Engineer: The target is a carrier domain-containing protein from Actinomycetes: MTSVEDLCTLISGQITWGRGQSPQQLTPDTMLLEMGLLDSLAIMQIVTALNSQAGIVLPDTEIVAANFRSPAALWKLIESLPAGATQ

The starting antibody Fv, numbered sequentially along each chain, is: VH: EVQLVQSGAEVKKPGESLKISCKGSGYTFTNYGLGWVRQMPGKGLEWMGIIFPRKSLTRYSPSFQGQVTISADKSITTAYLQWSSLKASDTAMYYCARLSESKPLLYIDLWGQGTLVTVSS VL: DIVMTQTPLSSPVTLGQPASISCRSSQSVPNGYGIYGISWLQQRPGQPPRLLIYEISNRASGVPDRFSGSGAGTDFTLKISRVEAEDVGVYYCMQSSIISATFGGGTKVEIK

Folding the sequences together gives this model.
Amino acid sequence: MTSVEDLCTLISGQITWGRGQSPQQLTPDTMLLEMGLLDSLAIMQIVTALNSQAGIVLPDTEIVAANFRSPAALWKLIESLPAGATQ
Amino acid sequence: EVQLVQSGAEVKKPGESLKISCKGSGYTFTNYGLGWVRQMPGKGLEWMGIIFPRKSLTRYSPSFQGQVTISADKSITTAYLQWSSLKASDTAMYYCARLSESKPLLYIDLWGQGTLVTVSS
Amino acid sequence: DIVMTQTPLSSPVTLGQPASISCRSSQSVPNGYGIYGISWLQQRPGQPPRLLIYEISNRASGVPDRFSGSGAGTDFTLKISRVEAEDVGVYYCMQSSIISATFGGGTKVEIK
Repeated sequence: MTSVEDLCTLISGQITWGRGQSPQQLTPDTMLLEMGLLDSLAIMQIVTALNSQAGIVLPDTEIVAANFRSPAALWKLIESLPAGATQ
Repeated sequence: EVQLVQSGAEVKKPGESLKISCKGSGYTFTNYGLGWVRQMPGKGLEWMGIIFPRKSLTRYSPSFQGQVTISADKSITTAYLQWSSLKASDTAMYYCARLSESKPLLYIDLWGQGTLVTVSS
Repeated sequence: DIVMTQTPLSSPVTLGQPASISCRSSQSVPNGYGIYGISWLQQRPGQPPRLLIYEISNRASGVPDRFSGSGAGTDFTLKISRVEAEDVGVYYCMQSSIISATFGGGTKVEIK
């Protein structure tokens, strides 16, 4: 995981897109919560995918809606994590 | 009818194991997180932890990590709260609680009726 | 760690008179996006809790309009415009995240 664009791809993979819809390209500024793209299960899938696919462990205290408002918001959290949390 | 139905009251001695249940009915069980809440006699409500049954993802409150096990069997739409060795201080009412899916975890929209657990010598 | 502090601890009220319950969070709770949900619960004697108010000010289905919620930032209020006998019980504010909830200590409403 080296860019916010990599994160957008990971997030897009955890969203259940509607039948007959193509997965949309997310941008760092996509308003994930306001557009109704994430529910609690999707957020927990993103948390799990960050760990399994990128080795990133989010602290439980950071698994809050504010950090999932957009890919940019989540990326800012990831950049702020101690180096040991990005294993 | 959308409901959470919990197992009956338990009277136990210290050191015994216990597993109590919460069955969800009338909704898609795997679409919601299910939490457990403790209420000690005469006290307030305490969050214990949550399970997301689809992937068996659990998170515990720090006070309860290692003290209880939360699990689910999605084939029978049932969540569980389990102790390996009960203490007298585990005497309490235990509620299961469903978290709303309308927005990420903003409120509890459904409560079970409660399971009273009494642990005494 | 978010702490929810309720006042008063007990609210004895004459029938038909208003009651007001305050809840303060240790951290700011932004309006509008559901980042932290603020809810109010009622627990009548011998019953499980039930949802009264969600997202600060929305009444849950079946909740009488004498109940109202308000607030922003760190300060939230539940009001009962005219207390009835069936309103006796303990009221909790609650803040939720994706994986947890934090409850206030409760306010006992009783008829004097």

Analyst: None of these binders has been made or tested, so all structures and binding effects are predictions.

Engineer: What does VL I98N do in CDR-L3?

Analyst: It is predicted to diminish binding relative to the starting design, our reference. Isoleucine rests against target Ser40, Ile43, Ile63 and Val64. Asparagine adds hydrogen bonds with Ser40 and Ile63 but loses Val64. Those bonds probably fail to repay the cost of burying an amide in a largely hydrophobic patch.

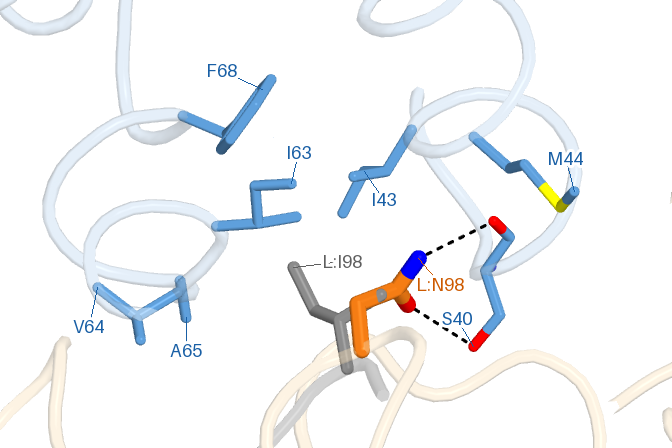
VL I98N, with the old side chain gray, the new one orange, and target residues including Ser40, Ile43, Ile63 and Val64 blue. The close-ups each come from a single predicted structure, whose polar contacts are dashed; the text follows the consensus of the predictions, so the two can differ.

Engineer: And VH R59N, in CDR-H2?

Analyst: This variant comes out behind in the prediction. Arginine lies against target Met44 and forms a salt bridge with target Asp60, whereas asparagine cannot be placed reliably. A short, neutral side chain plausibly lacks the necessary reach and charge.

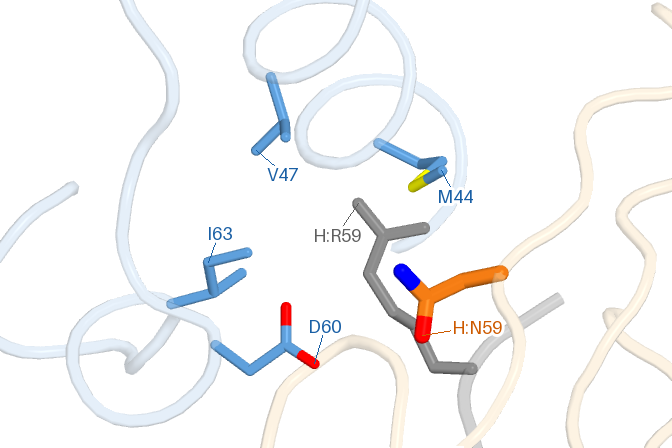
VH R59N near target Met44 and Asp60.

Engineer: How does VL I99V fare in CDR-L3?

Analyst: Predicted binding is essentially unchanged, so the reference stays. Valine, a carbon smaller, keeps target Asp60 and Ile63 but loses Met44. New hydrogen bonds from VH Arg59 and VH Glu101 to the target backbone may compensate.

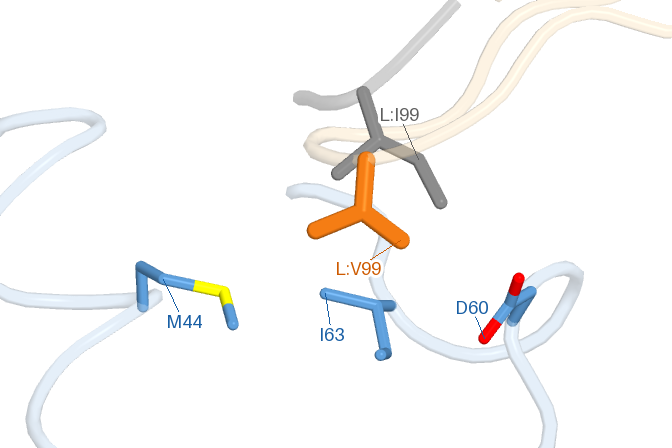
VL I99V beside target Met44, Asp60 and Ile63.

Engineer: What about VH R59L?

Analyst: The modelled interface deteriorates sharply. Arginine's contacts with target Met44 and Asp60 give way to an uncertain placement. Leucine cannot form a salt bridge, which suggests that hydrophobic bulk alone is insufficient here.

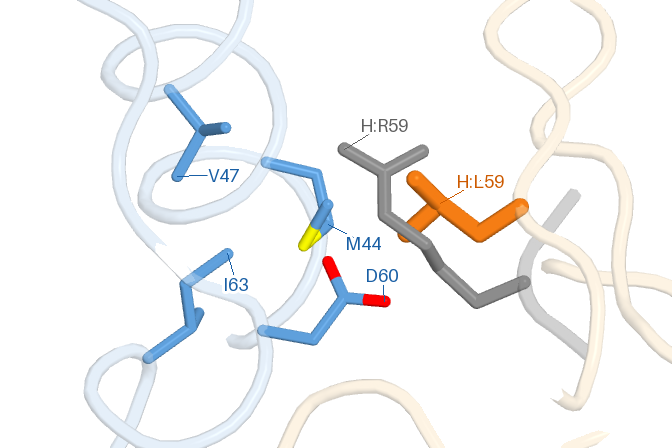
VH R59L with target Met44, Val47 and Asp60.

Engineer: What happens with VH R59Q+S100G?

Analyst: Predicted binding is greatly reduced, and neither new residue can be located with confidence. Glutamine lacks the charge that pairs with target Asp60. VH Ser100 only grazes target Ser40, though glycine might loosen CDR-H3. The effects of these replacements cannot be separated.

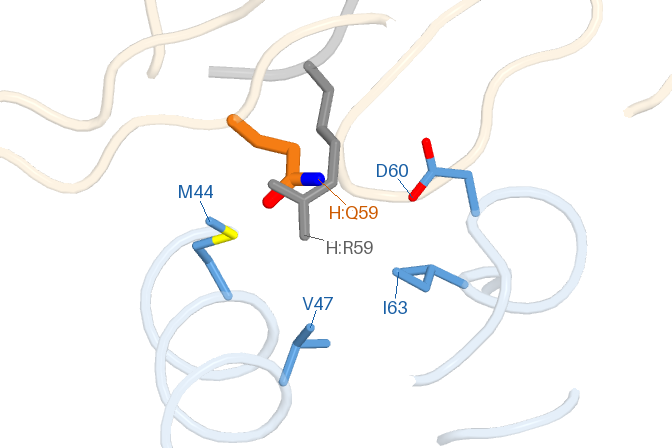
VH R59Q near target Met44 and Asp60.

Engineer: And VH L57K + VL I35M?

Analyst: The pair comes out far behind in the prediction. In the reference, VH Leu57 in CDR-H2 touches target Met44, and VL Ile35 in CDR-L1 touches target Ala65. The new residues have no dependable placement. A charge beside Met44 could be costly, but either replacement may be responsible.

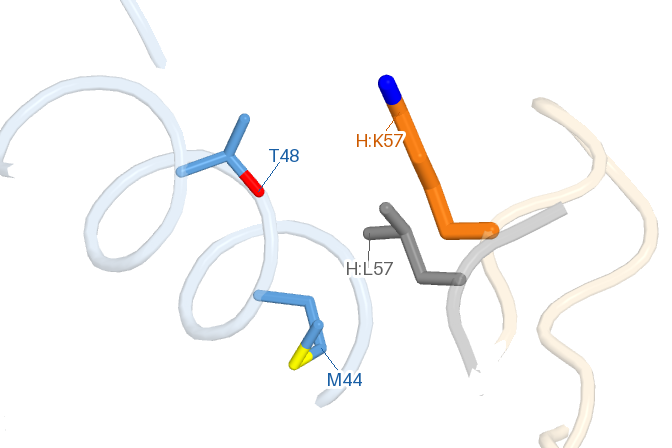
VH L57K beside target Met44 and Thr48.

Engineer: What does VL I98L do?

Analyst: It comes out about level in the prediction and is not kept. Leucine retains target Ile43, Ile63 and Val64, trading Ser40 for Ala65 and Phe68, while VL Ile99 loses target Asp60. The patch seems to tolerate another hydrophobic shape better than an amide.

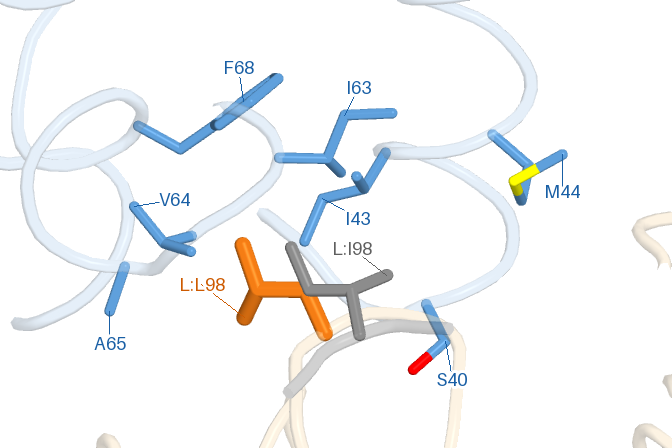
VL I98L among target Ile43, Ile63, Val64, Ala65 and Phe68.

Engineer: How about VL I35D?

Analyst: Predicted binding is about the same, and the reference stands. Packing against target Ala65 is exchanged for a hydrogen bond to the backbone of target Ala66. This loop apparently accepts either a nonpolar or a polar partner here.

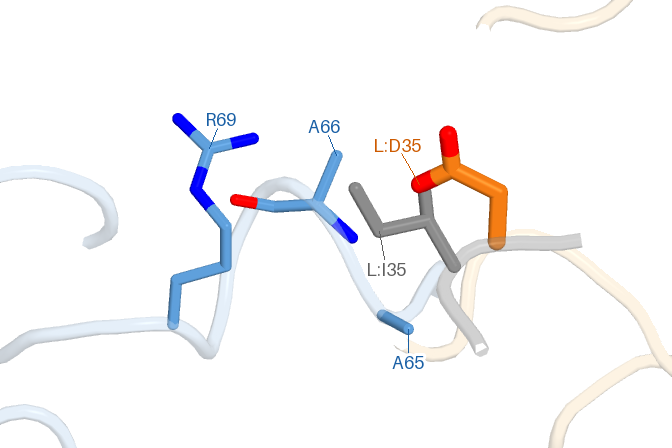
VL I35D near target Ala65 and Ala66.

Engineer: What comes of VH P104V+L105N, in CDR-H3?

Analyst: The modelled interface holds roughly steady, so the pair is not adopted. Valine keeps proline's contacts with target Leu33 and Ile43, adds Asp39, and hydrogen-bonds through its backbone to Ser40. VH Glu101 also gains bonds to target Ser40, while VH position 105 makes no lasting contact before or after. These contacts do not explain the lack of change.

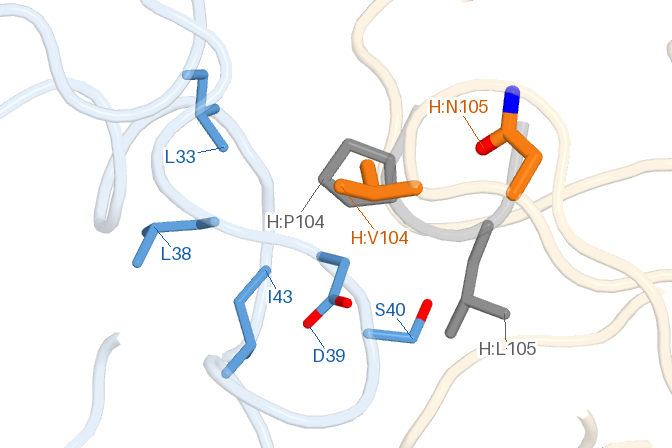
VH P104V+L105N with target Leu33, Asp39, Ser40 and Ile43.

Engineer: And VH P104V alone?

Analyst: It is predicted to boost binding and becomes the reference. Valine again adds target Asp39 to Leu33 and Ile43. VH Glu101 gains contact with target Asp39 and a bond to the Ser40 backbone, and VH Lys55 reaches target Gln45. Removing proline's ring may let the loop settle while staying hydrophobic. By comparison, VH L105N appears to cancel this benefit.

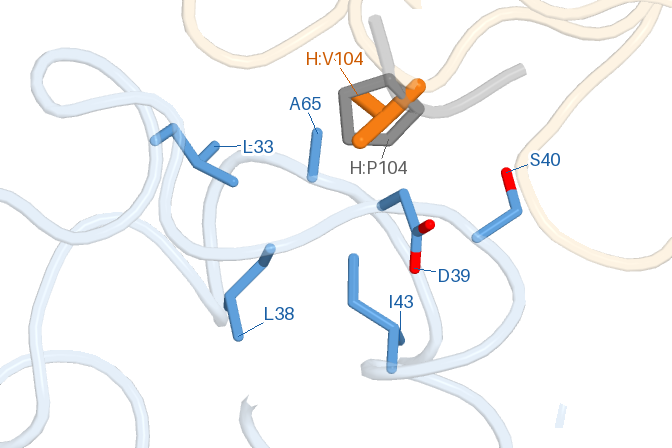
VH P104V beside target Leu33, Asp39 and Ile43.

Engineer: What about VH G33E + VL S97D, in CDR-H1 and CDR-L3?

Analyst: Predicted binding is improved, and both replacements join the reference. Neither original residue consistently touches the target. VL Asp97 now meets target Val64 and hydrogen-bonds to the Ala65 backbone, whose NH suits a carboxylate. VH Glu33 just brushes target Ser40 and Leu41, while VH Leu57 and VH Glu101 lose some packing. The aspartate's contacts are clearer, but neither replacement can be credited alone.

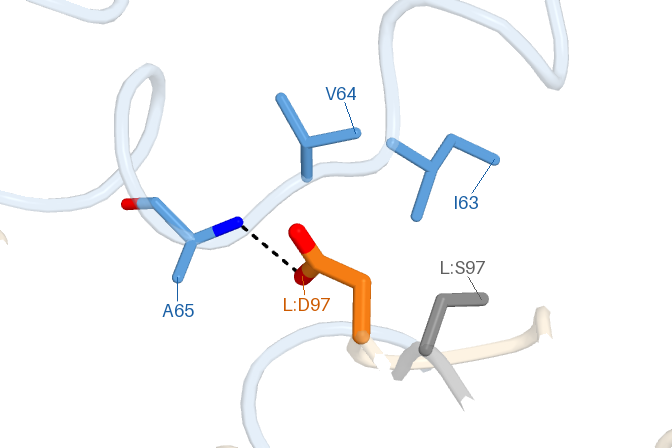
VL S97D next to target Val64 and Ala65.

Engineer: How does VH L106N fare in CDR-H3?

Analyst: Predicted binding hardly moves, so leucine stays. A glancing contact with target Ser40 becomes a hydrogen bond, which may only offset the cost of stripping water from the amide.

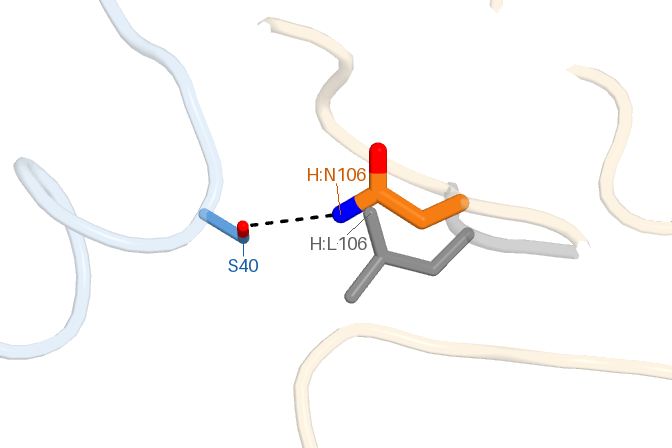
VH L106N beside target Ser40.

Engineer: What does VL G32I do in CDR-L1?

Analyst: The modelled interface improves, making this variant the reference. Glycine merely skims target Arg69, whereas isoleucine sits against target Leu33 and Ala65. VH Val104 also gains target Ala65, and VL Ile98 gains target Met44 and Phe68. The added side chain probably fills a nonpolar gap and tightens the surrounding fit.

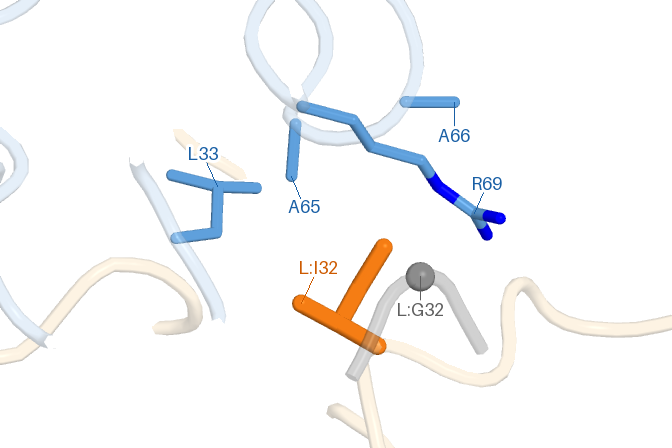
VL G32I with target Leu33, Ala65 and Arg69.

Engineer: And VH R59N on this reference?

Analyst: It is again predicted to diminish binding. Asparagine now hydrogen-bonds to target Asp60, but the salt bridge and the contact with target Met44 are gone. A neutral bond seems an incomplete substitute.

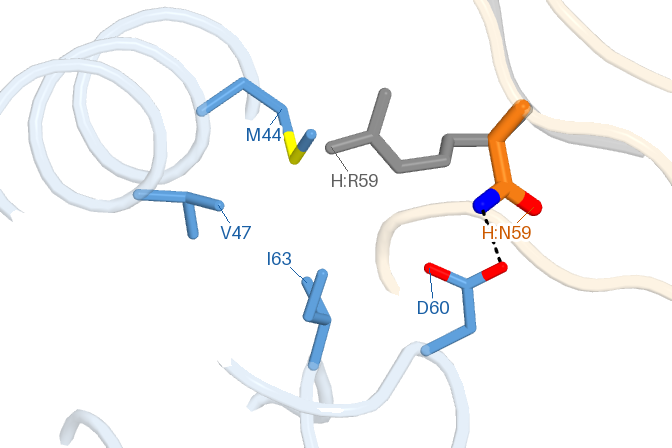
VH R59N near target Met44, Asp60 and Ile63.

Engineer: What about VH R59A+L106V?

Analyst: It comes out behind in the prediction. Alanine touches target Asp60 without a salt bridge and loses Met44, while valine scarcely reaches target Ser40, which leucine contacts in this reference. Elsewhere, some packing with target Leu41, Gln45 and Ala65 is lost, despite gains at Val47 and Asp60. Losing arginine is a likely cause given the earlier variants, though valine may contribute.

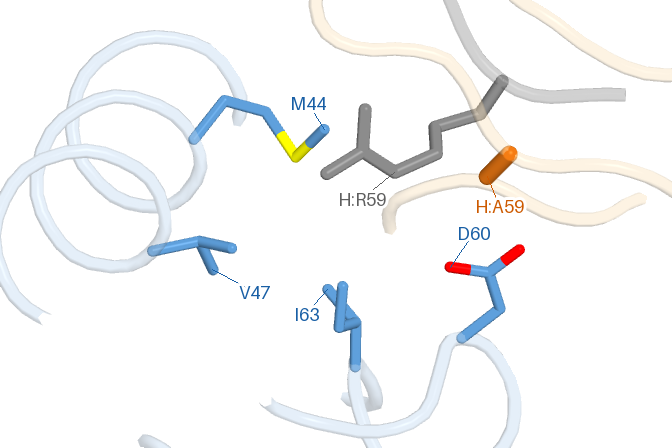
VH R59A with target Met44, Val47 and Asp60.

Engineer: Which design is best overall?

Analyst: The one carrying VH G33E+P104V and VL G32I+S97D, which has a confidently modelled interface and comes out far ahead of the start in the prediction: VH: EVQLVQSGAEVKKPGESLKISCKGSGYTFTNYELGWVRQMPGKGLEWMGIIFPRKSLTRYSPSFQGQVTISADKSITTAYLQWSSLKASDTAMYYCARLSESKVLLYIDLWGQGTLVTVSS VL: DIVMTQTPLSSPVTLGQPASISCRSSQSVPNIYGIYGISWLQQRPGQPPRLLIYEISNRASGVPDRFSGSGAGTDFTLKISRVEAEDVGVYYCMQSDIISATFGGGTKVEIK

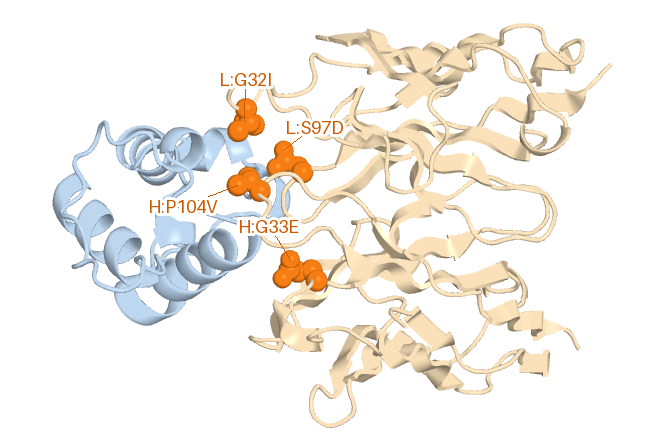
The whole final complex, with the target pale blue, the binder pale orange and side chains that differ from the start as orange spheres.

Engineer: What does this target want from a binder?

Analyst: The predictions favor hydrophobic cover over the target's helical Leu33, Ile43 and Met44 and its Ile63 to Ala65 stretch. That means valine at VH 104, isoleucine at VL 32, isoleucine or leucine at VL 98, and isoleucine or valine at VL 99, with VH Phe52 and VH Leu57 against target Met44.

Among polar contacts, they most consistently favor VH Arg59, whose length and charge suit target Met44 and Asp60. VL Asp97 and VH Glu33 are favored as a pair, bonding in the final model to the target's Ala65 backbone and Ser40, respectively.

They argue against replacing VH Arg59, putting asparagine at VL 98 or VH 105, or combining VH Lys57 with VL Met35. An extra hydrogen bond alone does not reliably improve predicted binding, especially where it costs packing or a salt bridge.